The target is LpoB from Mucilaginibacter, an outer membrane lipoprotein that binds the cell wall enzyme PBP1b. Its site is mostly helical, with an adjoining loop, and mixes charged and hydrophobic side chains.

Target sequence: MKKIILPIIAAFIISGCADNKAQEKAALDSVLAIHEKVMGSDESLLKNKTLLDSLLKKDTTALLKDSVTRHLSEVINADSAMDNWMHNFDADLTGKLPVERMIYLRSQKKMITKVDSQINAALLASDRYLKNMKMK

The starting binder, an 87-residue minibinder: NEELDKMIEALEDMLEVIRDLIVVVKDAKQAVDAALAAMDDDDDDDEEDKLIDISFSLATILIDLLEIDKELKVAISELRKERDDSQ

A model of the two together, with the target as the first chain:
């Protein structure tokens, strides 16, 4: 009885290992999809940074300079968050066990999702600010 | 400045090559993923495992190419700003 149960448990674990490759592929594909969405915002971040920089070069009031600097900082912080994620992401997982690879990929998906949210907030706020500046 | 214009053109040419590579690698990954979707789910063969490994590798290459695309766009933007500030 006990000797038969151990081979059955081992066979179940081996079958689970085969499913891990497919699950890891799906997790990485999810990370790639969010990363591609984040990169779709890259040109908008650069555009808004450039416009906000040009406003800082103009001779402006202290209140206007403070508000431009605040929006510029949020755009710079969002772009830096993307750069930091890209440089720290390690797709070479050979040194990790399958469960460690899945934990890592799920964590990375969460992190890049937060980067996406930060970018969208920075762009929304700076787009509104820049539109108001052009209407004046 | 003629030197800045030449540097910008060189980086723009490199960006075009990177974008062409992104398209090729995306198309290759889509083809591999289509082949995986067409396979019999009851098969436990080495071909399925190889296609999964290839698709995973292509995803990592795409992530690297997207990083290079961003670095080139930033460098071009900085050089254009330097050129415009010098006028």

All structures and outcomes here come from computation, and none is measured. Each trial alters the running best, which at first is the starting binder.

## Trial 1: positions 26 and 67

Lys26, in the binder's first helix, forms a salt bridge with target Glu36, while Glu67, in its second, rests against target Met86. What happens on changing Lys26 to Asp and Glu67 to Gln together?

Prediction: The pair comes out far behind, with no reliable placement on the target. Asp26 may repel Glu36, but this trial cannot separate the two changes.

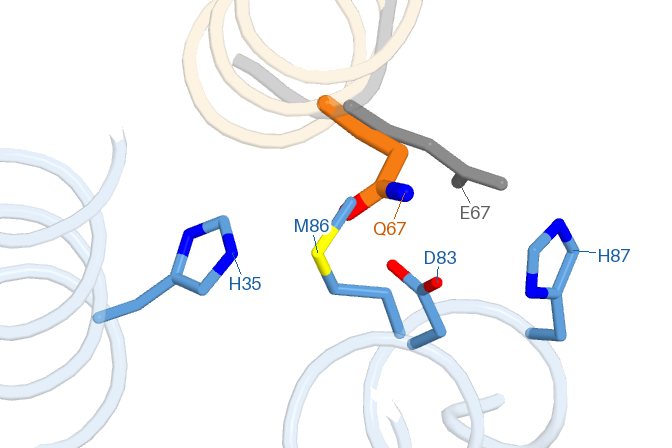
Glu67 to Gln, overlaid on the earlier pose near target His35, Asp83, Met86 and His87, with the old side chain gray, the new orange and target residues blue. Here and below, any dashes link polar atoms that lie close in one sampled model; the text goes by what most predictions agree on, which may be fewer bonds.

## Trial 2: position 56

The binder's Phe56, in the second helix, lies against target Glu24, Lys25, Leu28 and Leu93. How does Phe56 to Tyr fare?

Prediction: It comes out far ahead and joins the running best. The ring leaves Leu93 but keeps the other contacts and hydrogen-bonds to the backbone of target Ala91. Binder Ile63 also gains contact with target Leu32. The added hydroxyl probably anchors a ring that already fits.

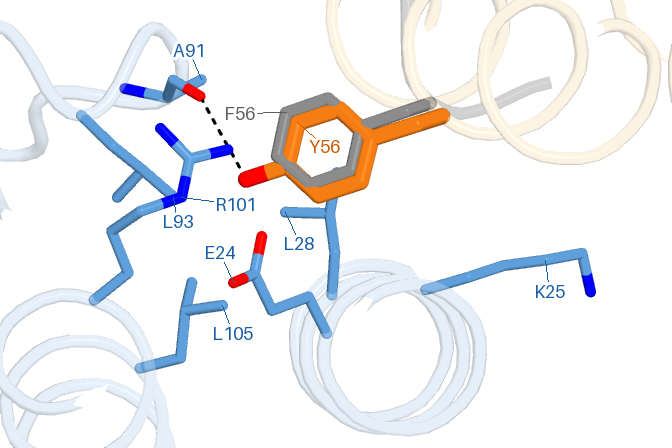
Phe56 to Tyr, with target Glu24, Lys25, Leu28, Ala91 and Leu93.

## Trial 3: position 63

Ile63, in the binder's second helix, nestles against target Leu32 and Phe89. What does Ile63 to Asn do?

Prediction: The change is predicted to diminish binding greatly, and the pose becomes uncertain. A polar amide is probably a poor partner for these hydrophobic residues.

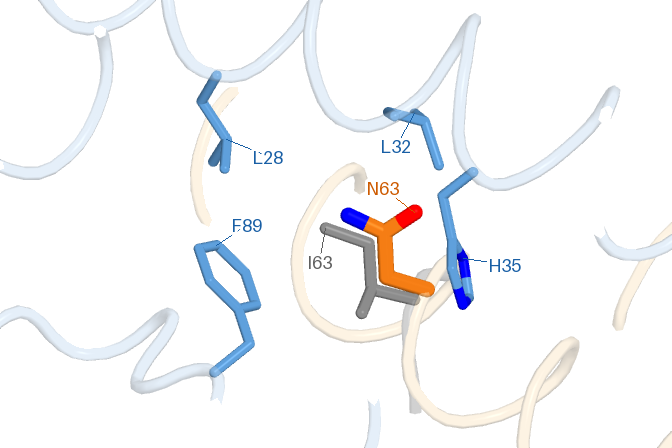
Ile63 to Asn, overlaid on the earlier pose near target Leu32 and Phe89.

## Trial 4: position 26

Binder Lys26 still pairs with target Glu36. What follows from Lys26 to Asp alone?

Prediction: The variant falls far behind, without a dependable pose. Replacing a salt bridge with two facing acids is the likely cause. This change could account for trial 1 by itself, leaving the effect of Gln67 unknown.

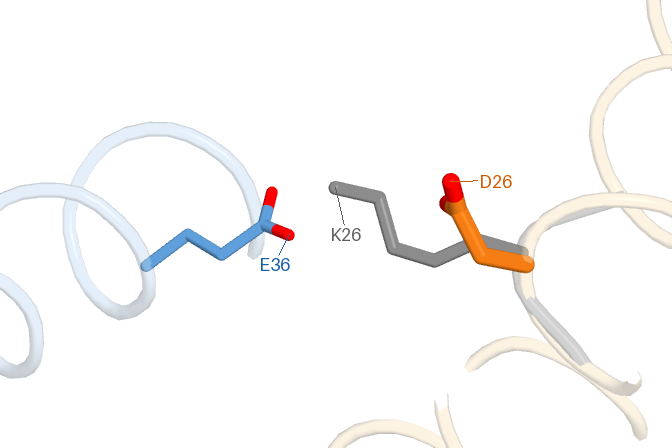
Lys26 to Asp, overlaid on the earlier pose beside target Glu36.

## Trial 5: position 73

Lys73, in the binder's second helix, touches target Asp42 and Glu43 and forms a salt bridge with Asp42. What is the effect of Lys73 to Gly?

Prediction: It is predicted to diminish binding sharply. Gly73 makes no lasting contact, and binder Arg19 loses its salt bridge to Glu43. Losing the positive charge probably matters, and glycine may also loosen the helix.

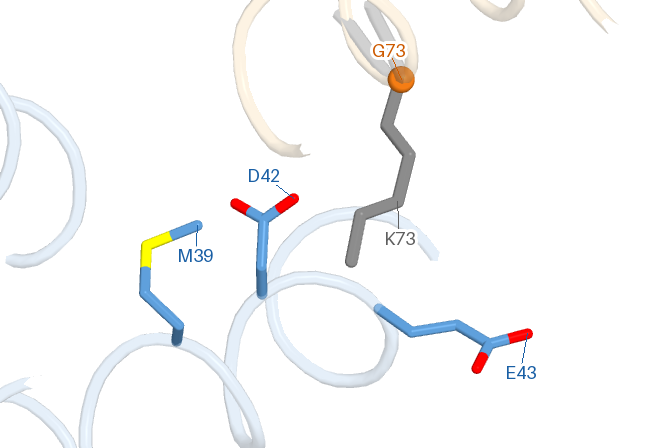
Lys73 to Gly, with target Met39, Asp42 and Glu43.

## Trial 6: position 19

Arg19, in the binder's first helix, forms a salt bridge with target Glu43. How does Arg19 to Glu compare?

Prediction: The two come out about level, and Arg19 stays. Glu19 has no consistent target contact, while binder Ile63 picks up target Leu28 and binder Lys70 pairs with target Asp42. The original bridge seems dispensable, perhaps because Glu19 can point away into solvent.

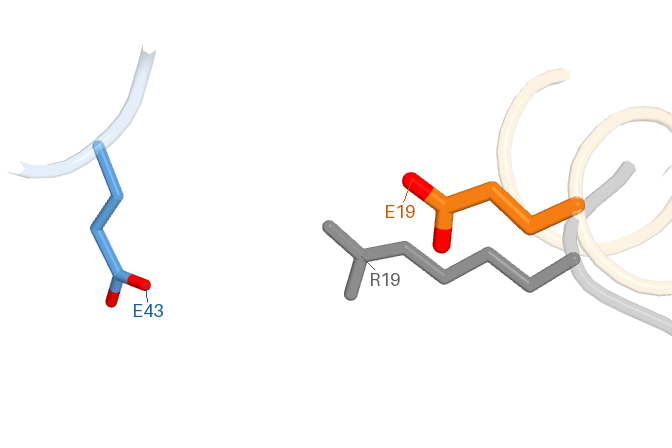
Arg19 to Glu, with target Glu43.

## Trial 7: position 63

Binder Ile63 contacts target Leu32 and Phe89. Where does Ile63 to Asp leave the design?

Prediction: It comes out far behind, and no trustworthy pose emerges. Burying a charge among hydrophobic side chains is likely costly.

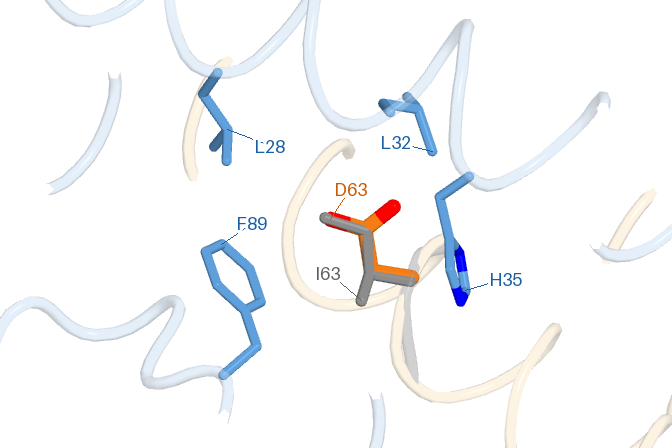
Ile63 to Asp, overlaid on the earlier pose near target Leu32 and Phe89.

## Trial 8: position 70

Lys70, in the binder's second helix, lies along target Met39, Met82 and Met86 and forms salt bridges with Asp79 and Asp83. What comes of Lys70 to Leu?

Prediction: The change is predicted to diminish binding substantially. Leu70 touches target Met39, Asp42 and Met86, but both bridges vanish, as does the hydrogen bond from binder Tyr56 to target Ala91. Lysine appears to do two jobs, laying its carbon chain on the methionines and offering its charge to the acids. Leucine can do only the first.

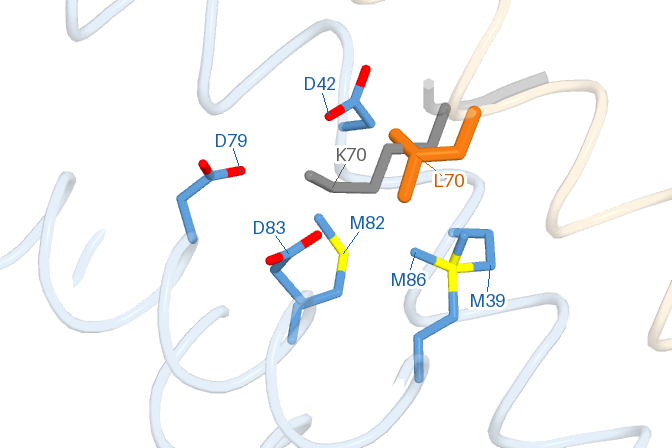
Lys70 to Leu, with target Met39, Asp79, Met82, Asp83 and Met86.

## Trial 9: position 73

Binder Lys73 sits against target Asp42 and Glu43, pairing with the former. What about Lys73 to Glu?

Prediction: This variant lands far behind, with its placement in doubt. Glutamate suits helices well but would face two acids. Together with the glycine result, this suggests that the positive charge itself matters.

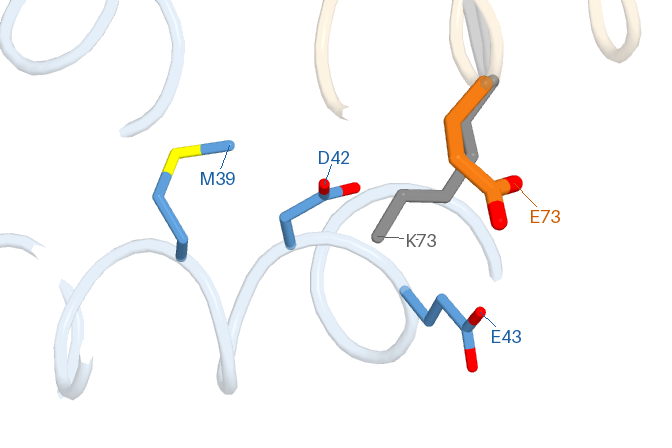
Lys73 to Glu, overlaid on the earlier pose near target Asp42 and Glu43.

## Trial 10: position 49

Asp49, in the binder's second helix, only grazes target Lys21. What does Asp49 to Ser bring?

Prediction: Predicted binding is essentially unchanged, and Asp49 stays. Ser49 has no stable contact. Binder Lys73 gains a bridge to target Glu43, and binder Tyr56 loses touch with target Lys25. This marginal position probably contributes little.

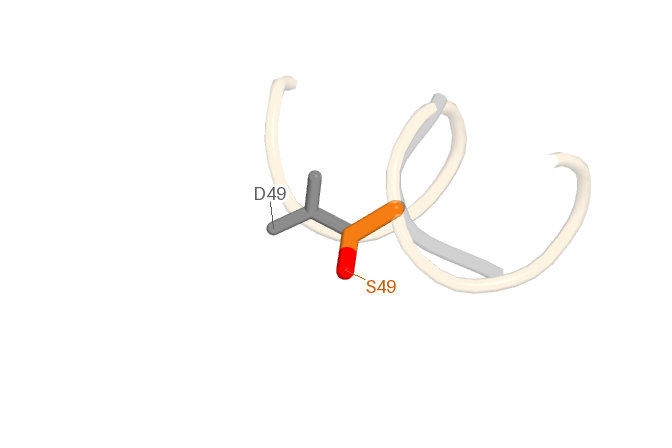
Asp49 to Ser, with the old binder overlaid on the new pose and no target residue near enough to draw.

## Trial 11: position 63

With binder Ile63 resting on target Leu32 and Phe89, how does Ile63 to Ser do?

Prediction: It is predicted to diminish binding severely, leaving no settled pose. Small, polar serine probably leaves the hydrophobic patch uncovered.

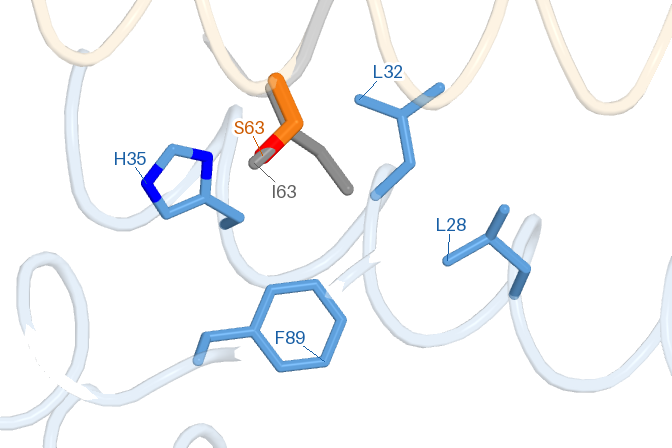
Ile63 to Ser, overlaid on the earlier pose near target Leu32 and Phe89.

## Trial 12: position 63

The binder's Ile63 again starts against target Leu32 and Phe89. What results from Ile63 to Tyr?

Prediction: Tyrosine comes out far behind, also without a reliable pose. Its ring may be too bulky or its hydroxyl too polar. The four replacements suggest that this spot needs both the size and the nonpolar surface of isoleucine.

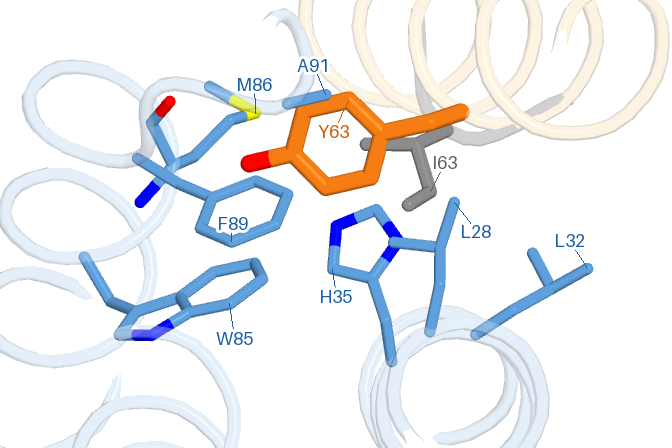
Ile63 to Tyr, overlaid on the earlier pose near target Leu32, His35, Trp85 and Phe89.

## Trial 13: position 67

Binder Glu67 touches target His35 and Met86. How does the design respond to Glu67 to Met?

Prediction: The change is predicted to boost binding and enters the running best. Met67 keeps only the Met86 contact, so added contacts do not explain the gain. A nonpolar side chain may simply suit that methionine better than an acid does.

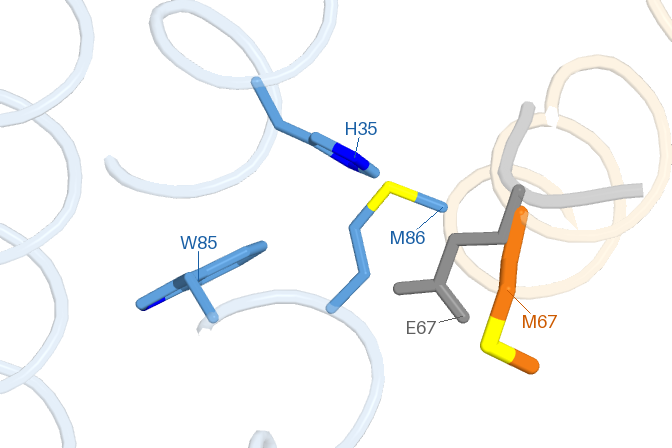
Glu67 to Met, with target His35, Trp85 and Met86.

## Trial 14: position 33

Asp33, in the binder's first helix, pairs with target Lys25 but lies near the like charge of target Asp29. What does Asp33 to Tyr do?

Prediction: It comes out roughly even, and Asp33 stays. Tyr33 leans on both residues and hydrogen-bonds to Asp29, while binder Glu48 gains a bridge to target Lys21. Giving up an attraction and a repulsion together may cancel out.

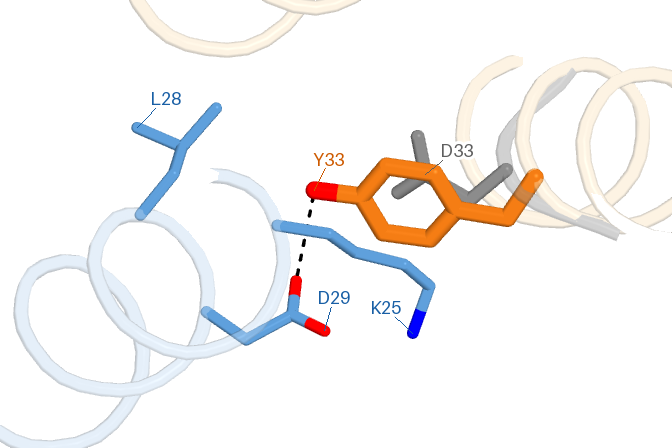
Asp33 to Tyr near target Lys25 and Asp29, with the old binder overlaid on the new pose.

## Trial 15: position 29

Lys29, in the binder's first helix, pairs with target Asp29 and touches Leu32, but sits near the positive charge of target Lys25. How does Lys29 to Tyr fare?

Prediction: It comes out ahead and becomes part of the running best. Tyr29 hydrogen-bonds to target Lys25 and Asp29 and lies against Leu28 and Leu32. Target Lys21 now pairs with binder Glu48 and Asp49 instead of Asp53. Tyrosine probably relieves the repulsion while serving both polar and hydrophobic neighbors.

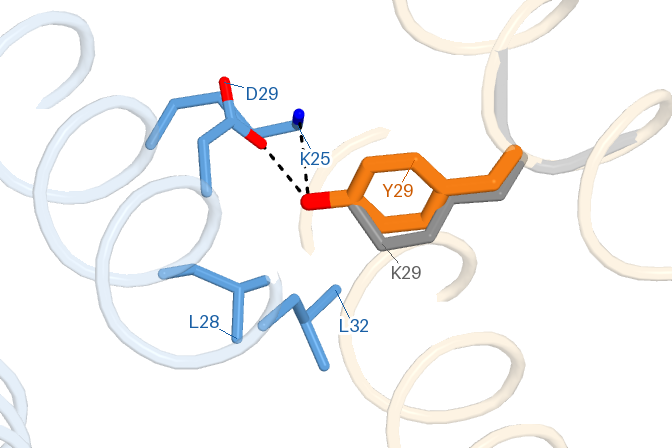
Lys29 to Tyr near target Lys25, Leu28, Asp29 and Leu32, with the old binder overlaid on the new pose.

## Trial 16: position 19

Binder Arg19 now just brushes target Glu43. What follows from Arg19 to Pro?

Prediction: The change is predicted to diminish binding greatly. Pro19 makes no steady contact, but neither did the tolerated Glu19. The likelier cause is that proline, lacking a backbone amide hydrogen, disrupts the first helix.

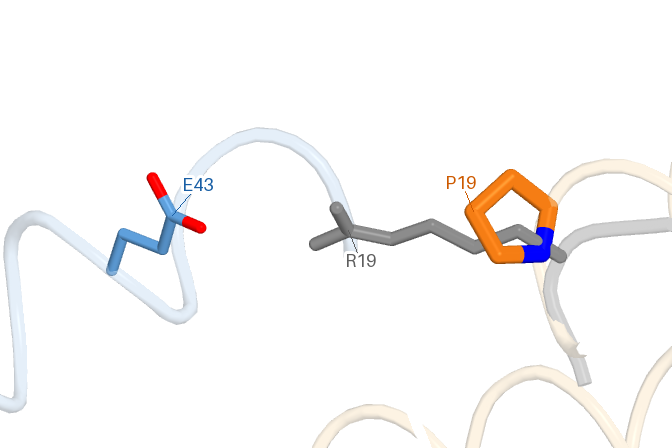
Arg19 to Pro, with target Glu43.

## Trial 17: positions 55 and 60

In the binder's second helix, Ser55 touches target Lys25 and Thr60 touches target Ala91. What happens with Ser55 to Ala and Thr60 to Gln together?

Prediction: The pair is predicted to boost binding, and both changes are kept. Ala55 still touches Lys25, and Gln60 adds a hydrogen bond to the Ala91 backbone. Binder Asp53 also pairs with target Arg101, and binder Lys81 reaches target Thr50. Glutamine's reach and alanine's preference for helices may each help, but neither is tested alone.

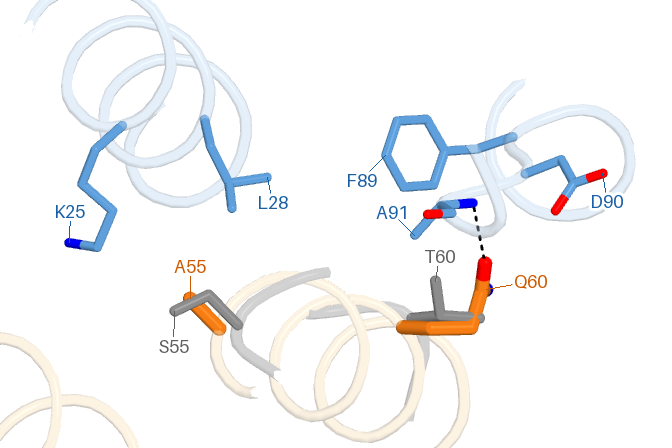
Ser55 to Ala and Thr60 to Gln, with target Lys25, Leu28, Phe89, Asp90 and Ala91.

## What this target wants

The best design overall carries Lys29 to Tyr, Ser55 to Ala, Phe56 to Tyr, Thr60 to Gln and Glu67 to Met. It comes out far ahead of the start in the prediction, with a confidently modelled interface.

Final sequence: NEELDKMIEALEDMLEVIRDLIVVVKDAYQAVDAALAAMDDDDDDDEEDKLIDIAYSLAQILIDLLMIDKELKVAISELRKERDDSQ

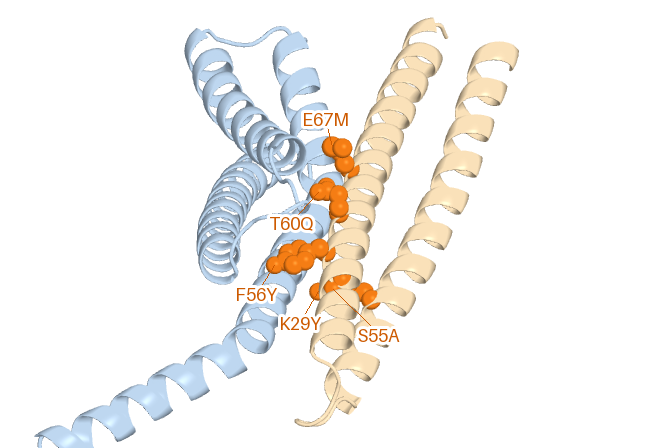
The whole final complex, with the target pale blue, the binder pale orange and side chains that differ from the start as orange spheres.

The predictions favor a hydrophobic center on the binder, with Ile63 against target Leu32 and Phe89, and Met67 against target Met86. They favor tyrosines at binder positions 29 and 56, where a ring can cover leucines while its hydroxyl finds a polar partner. Gln60, bonding to the target's loop backbone, is favored in company with Ala55.

Around this center, the predictions favor positive charge facing the target's acids: Lys26 at Glu36, Lys70 at Asp79 and Asp83, and Lys73 at Asp42 and Glu43. Binder positions 19, 33 and 49 each tolerate a replacement. The predictions argue against acids at 26 or 73, removing the charge at 70 or 73, polar or bulky residues at 63, and proline within the first helix, even where it scarcely meets the target.